# Editing a minibinder against a Fibrobacter anti-sigma factor antagonist

The binder covered a mostly helical surface on an anti-sigma factor antagonist from Fibrobacter sp., where hydrophobic side chains lay among polar and charged ones. All structures and outcomes here were computed, with binding judged from modelled complexes rather than measured.

Target sequence: MSLKIRSKKINSSPVLEITGEITGENVGKITSKLEGLRKGDSQKVVVDLSKTTFIDSHGLGVFVYIWRLLGEQNRELIFLNPQGFIRNMFNGTNLDKIFKVVDSEEAI

Starting minibinder, 81 residues: QIFILDKDALDEKFEKLKVSDFDKKNIEEEAEKYAKENDLEVYIMRKGDYIVLDFVKKDGRQKLVILDKDGNLISEILFKL

The binder presented four strands to this surface. The first two lay against target Trp67, Arg68, Lys97 and Ile98, the third reached Val64, Asn94 and Ile98, and the fourth ran from Asn94 toward Ser57. Each mutant was made from the baseline, meaning the best design up to that point.

## F3V + Y43F + D54F

Binder Phe3 rested on target Gly92 and Thr93, Tyr43 on target Arg68, and Asp54 grazed target Val64. Placed in the baseline, these edits shifted predicted binding very unfavorably.

Phe54 reached target Val64, Trp67 and Arg68, and Phe43 kept its partner. Val3 retained only Thr93, however, and the binder's backbone hydrogen bond to target Ser57 disappeared. The added hydrophobic contact apparently did not compensate, though no single edit could be blamed.

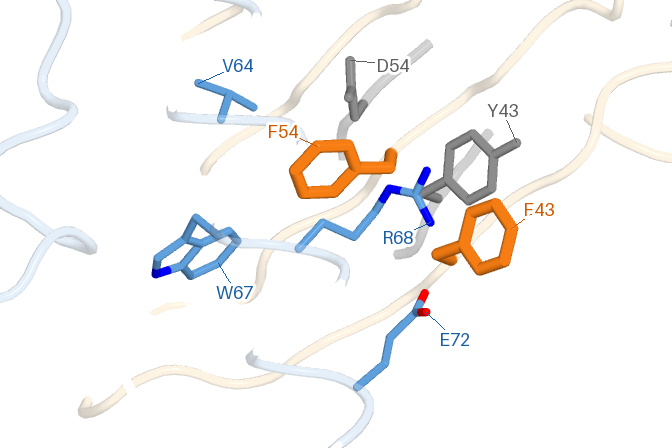
D54F and Y43F beside target Val64, Trp67, Arg68 and Glu72, with old side chains gray, new ones orange and target residues blue. Dashes in these pictures mark polar contacts in a single prediction; the discussion ignores those that don't recur across predictions.

## L81Q

Leu81, at the binder's C terminus, touched target Gly61 and Val62. With L81Q, predicted binding improved.

Gln81 kept only Gly61, while binder Phe79 gained contact with target Ser57. A chain end is often partly exposed to water, so a polar amide may have suited it better than leucine. This mutant became the baseline.

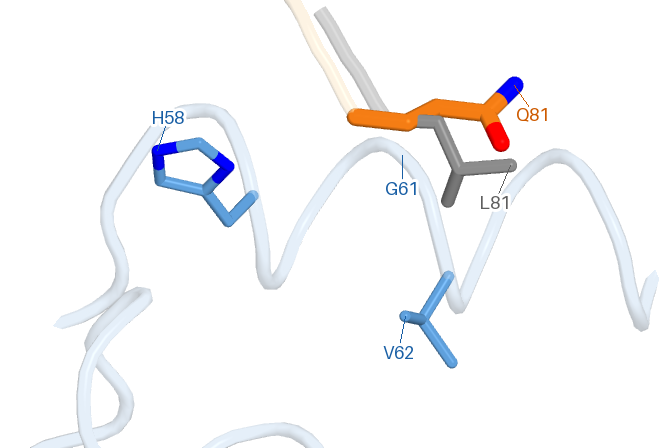
L81Q beside target His58, Gly61 and Val62.

## D11P

Asp11 sat in a binder loop without steady target contact. D11P rendered the modelled binder less sticky toward the target.

Pro11 made no steady contact either, but binder Asp6 lost target Ser57 and binder Phe79 lost target Val64. Proline restricts the backbone and may have displaced residues that did reach the interface.

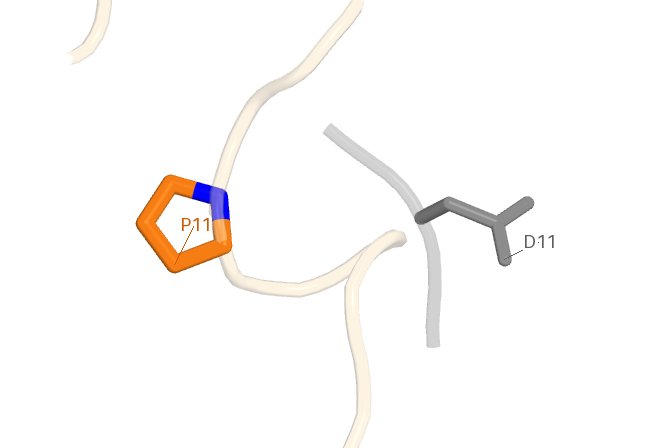
D11P, with the old binder laid onto the new pose and no target residue near enough to draw.

## F3Y + D54H + Q81L

Binder Phe3 lay on target Gly92 and Thr93, Asp54 skimmed target Val64, and Gln81 touched target Gly61. Predicted engagement of the target by this mutant waned.

Tyr3 traded Gly92 for target Met89, His54 only brushed target Val64 and Arg68, and Leu81 recovered target Val62. Undoing the helpful glutamine edit plausibly contributed, although the other edits could have mattered too.

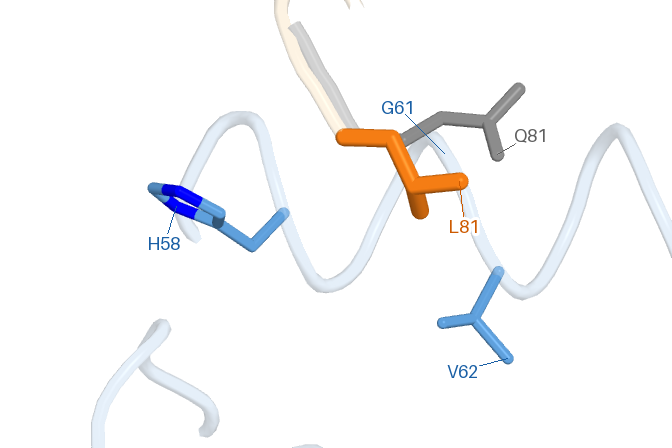
Q81L beside target His58, Gly61 and Val62.

## K80R

The backbone of binder Lys80 hydrogen-bonded to target Ser57. After K80R, the binder was predicted to hold the target about as tightly as the baseline did.

Arg80 kept that bond and added packing and a backbone hydrogen bond with target His58, while binder Leu5 lost target Leu60. Both side chains are long and positive, which may explain the tolerance. The edit was not kept.

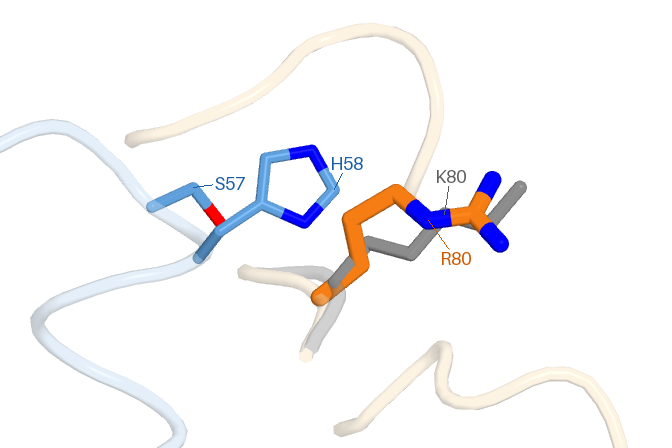
K80R beside target Ser57 and His58.

## I77Q

Ile77, on the binder's fourth strand, sat against target Thr93 and Leu95. Introducing I77Q moved predicted binding in an unfavorable direction.

Gln77 lost Leu95, and several hydrophobic contacts elsewhere went too, despite a new salt bridge from binder Asp54 to target Arg68. A polar amide was probably a poor partner for the target's leucine.

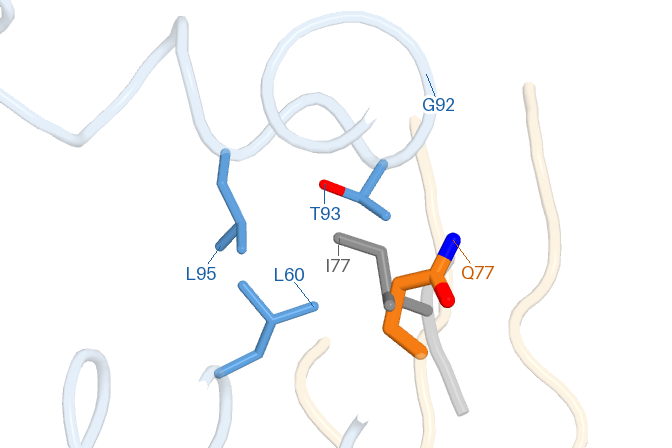
I77Q beside target Leu60, Gly92, Thr93 and Leu95.

## I77L

The same isoleucine, lying on target Thr93 and Leu95, was next changed to leucine. Predicted binding was essentially unaffected.

Leu77 retained both partners. Together with the glutamine result, this suggested that hydrophobic character mattered more here than the exact branching. The baseline kept isoleucine.

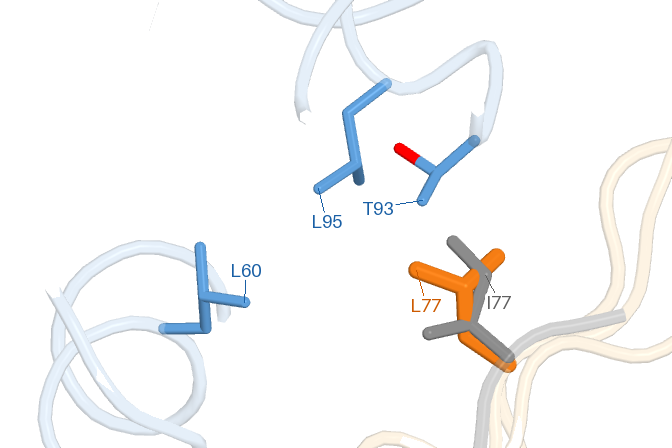
I77L beside target Leu60, Thr93 and Leu95.

## L64N

Leu64, on the binder's third strand, packed against the target's Val64. L64N made the modelled binder much less sticky toward the target.

Asn64 only grazed target Val64 and Leu95, binder Tyr50 lost target Ile98, and the backbone bond to target Ser57 broke. The shorter, polar side chain likely filled this hydrophobic space poorly.

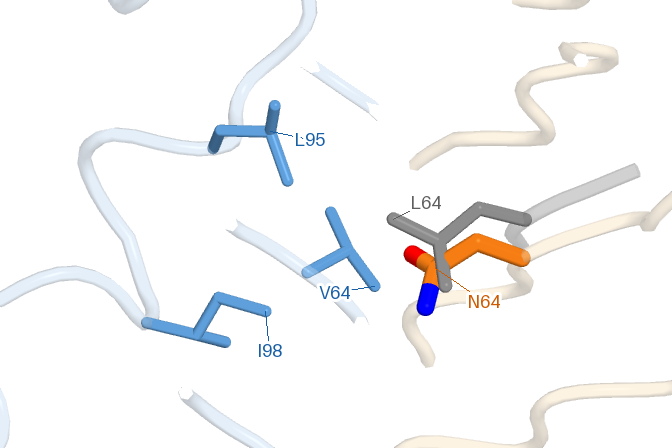
L64N beside target Val64, Leu95 and Ile98.

## D39G + I74V + K80R

Binder Asp39 had no steady target contact, Ile74 touched target Asn94, and Lys80 bonded through its backbone to target Ser57. Computed engagement of the target persisted nearly unchanged.

Gly39 stayed clear of the target, Val74 still reached Asn94, and Arg80 again added a backbone bond to target His58. The combination seemed tolerated because it largely preserved the interface, but it was not carried forward.

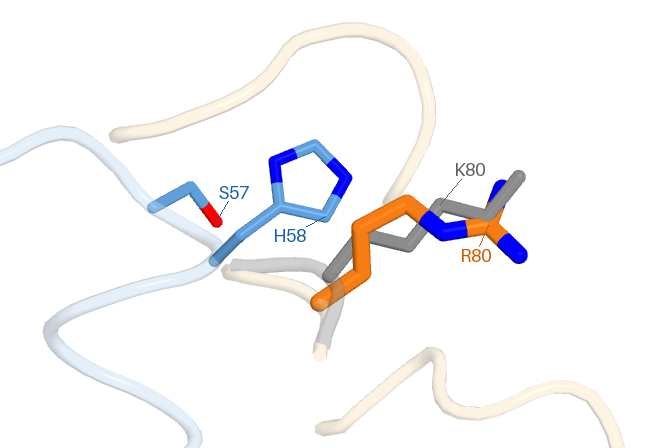
K80R beside target Ser57 and His58.

## F79Y

Phe79, on the binder's fourth strand, nestled among target Ser57, Leu60, Gly61 and Val64. After F79Y, the predicted hold on the target was looser than the baseline's.

Tyr79 retained only Gly61. Glycine leaves room on a helix for a ring to lie close, and the added hydroxyl probably spoiled that fit through its bulk or its need for a polar partner.

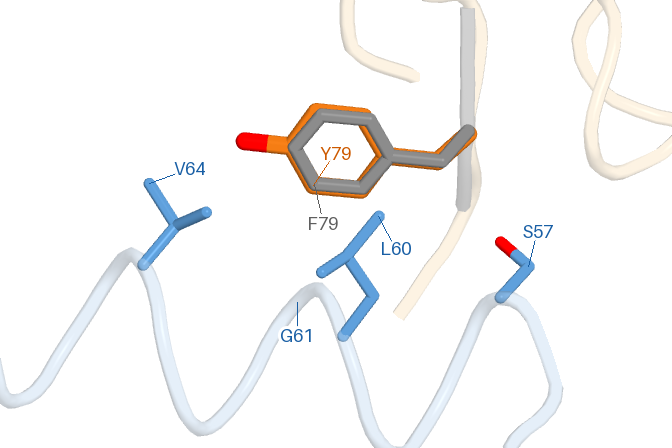
F79Y beside target Ser57, Leu60, Gly61 and Val64.

## Y50K + D54H + Q81L

Binder Tyr50 lay across target Lys97 and Ile98, Asp54 brushed target Val64, and Gln81 met target Gly61. These edits shifted predicted binding sharply for the worse.

Lys50 kept both partners, His54 hydrogen-bonded to target Arg68, and Leu81 regained target Val62. A positive charge beside the target's Lys97 may have been costly, as may the return to Leu81, but the effects were not separated.

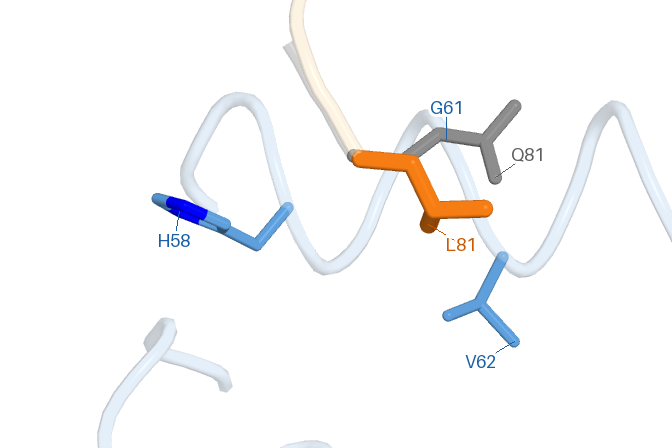
Q81L beside target His58, Gly61 and Val62.

## Y43W + M45R + V52M

Binder Tyr43 touched target Arg68, Met45 covered target Trp67, Arg68 and Gly71, and Val52 met target Trp67 and Ile98. Here, predicted binding suffered greatly.

Trp43 and Met52 kept their partners, while Arg45 hydrogen-bonded to the backbone of Trp67 but lost Arg68. Binder Lys47 and Tyr50 lost Trp67 and Ile98, respectively. Crowding by three larger side chains, or repulsion between the arginines, could have been responsible.

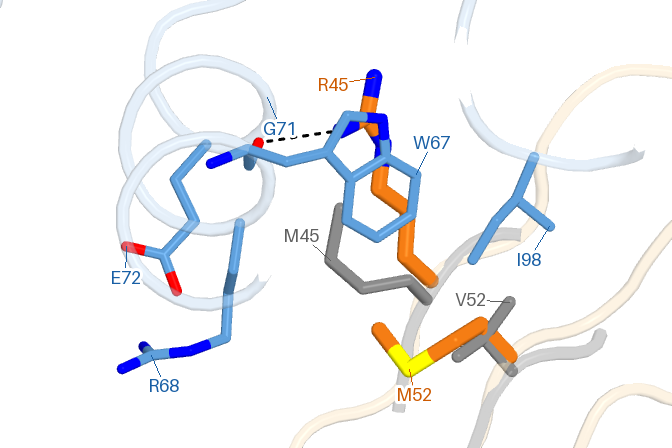
M45R and V52M beside target Trp67, Arg68, Gly71, Glu72 and Ile98.

## L64V

Binder Leu64, resting on target Val64, was shortened to valine. The edit left the modelled binder less sticky toward the target.

The new side chain scarcely reached its partner. Valine cost less than asparagine had, suggesting that both hydrophobicity and length counted here.

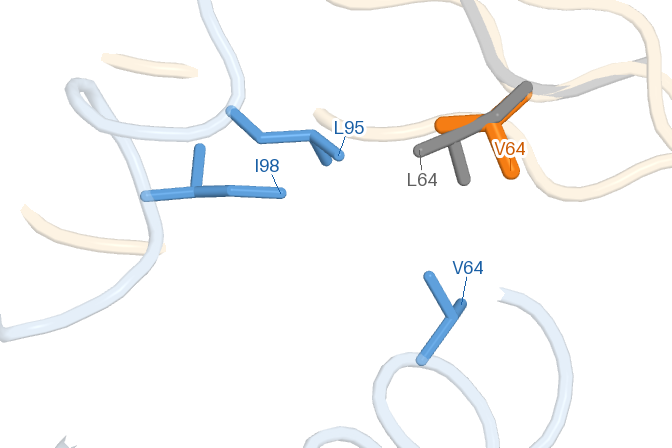
L64V beside target Val64, Leu95 and Ile98.

## F3Y + Y50F + L64N

Binder Phe3 contacted target Gly92 and Thr93, Tyr50 target Lys97 and Ile98, and Leu64 target Val64. Predicted engagement by this mutant fell steeply.

The complex could not be modelled reliably, so its contacts offered no explanation. L64N had been very damaging alone and was the likeliest cause, leaving the aromatic swaps unjudged.

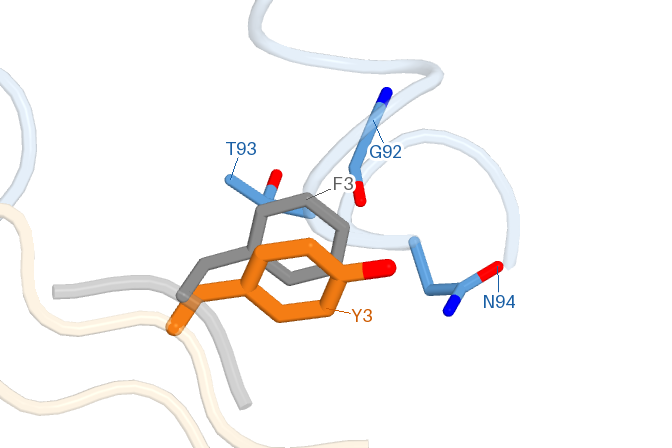
F3Y beside target Gly92, Thr93 and Asn94.

## D6A + D54P + L64V

Binder Asp6 touched target Ser57, while Asp54 grazed and Leu64 packed against target Val64. This mutant was predicted to hold the target far more loosely than the baseline did.

All three new side chains made only glancing contact, and the backbone bond to target Ser57 was lost. L64V was already unfavorable alone, and proline, which lacks a backbone NH, may also have disturbed the binder's second strand.

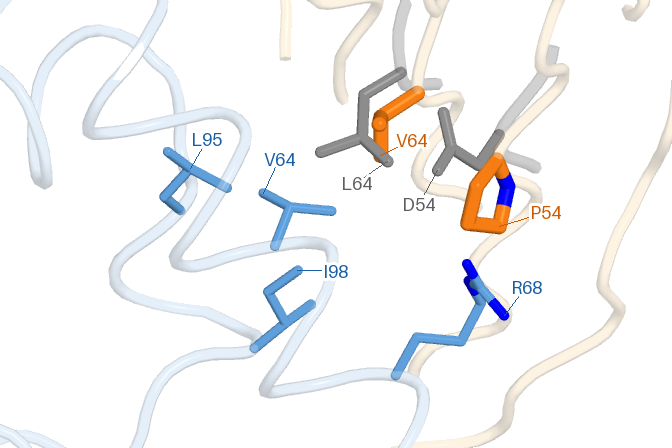
L64V and D54P beside target Val64, Arg68, Leu95 and Ile98.

## D54E + V65A + K80R

Binder Asp54 skimmed target Val64, binder Val65 had no steady target contact, and Lys80 made its backbone bond to target Ser57. Placed in the baseline, these edits shifted predicted binding favorably.

Glu54 formed a salt bridge with target Arg68, Ala65 remained out of contact, and Arg80 packed on target Ser57 and His58. Binder Leu5 gained target Asp56, Ser57 and Met89, although binder Leu64 lost target Val64. Glutamate's longer reach was a plausible benefit, since K80R alone had changed little, but neither D54E nor V65A was tested separately. All three edits were kept.

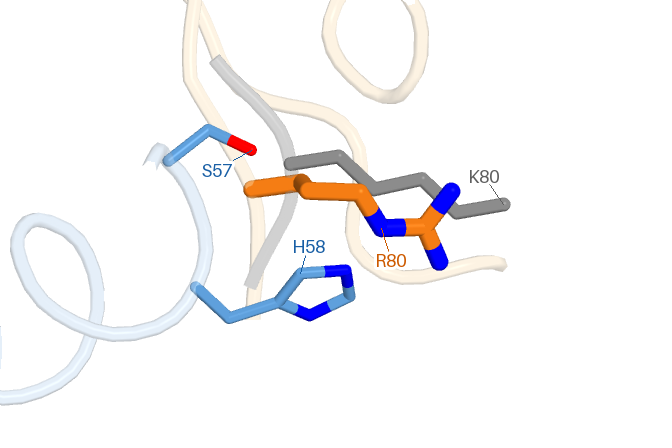
K80R beside target Ser57 and His58.

## The resulting design

The best design carried D54E + V65A + K80R + L81Q. Its predicted binding was far better than that of the starting design, and its interface was modelled with confidence.

Its sequence: QIFILDKDALDEKFEKLKVSDFDKKNIEEEAEKYAKENDLEVYIMRKGDYIVLEFVKKDGRQKLAILDKDGNLISEILFRQ

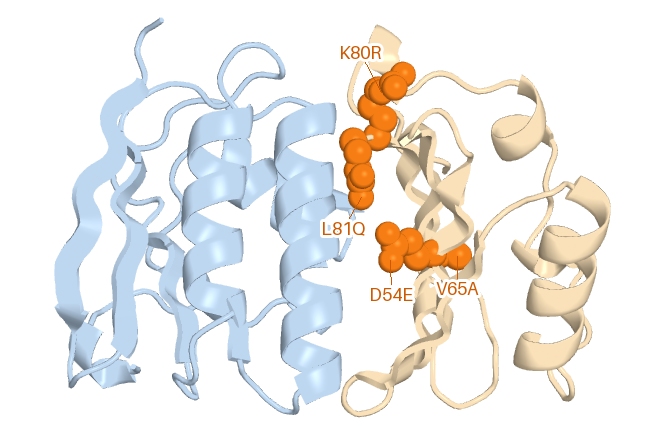
The whole final complex, with the target pale blue, the binder pale orange and side chains that differ from the start as orange spheres.

## What this target wants from a binder

The predictions favored a hydrophobic center: phenylalanine at binder position 79 against target Leu60, Gly61 and Val64, and isoleucine or leucine at 77 against target Thr93 and Leu95. Leucine was preferred at binder position 64, even though its direct contact was absent from the final model. Binder Met45, Tyr50 and Val52 covered the target's Trp67 and Ile98 patch, and Phe3 covered Gly92 and Thr93, but these were only edited in combinations.

Around that center, the predictions favored polar residues: glutamine at binder position 81 and, less certainly, glutamate at 54 facing target Arg68. Either lysine or arginine served at 80, near target Ser57 and His58.

The changes to avoid, by the same predictions, were polar groups at binder positions 64, 77 and 79, a shorter side chain at 64, and proline at 11. Added bulk or positive charge facing target Trp67, Arg68 and Lys97 also looked risky, though that evidence came only from combined edits.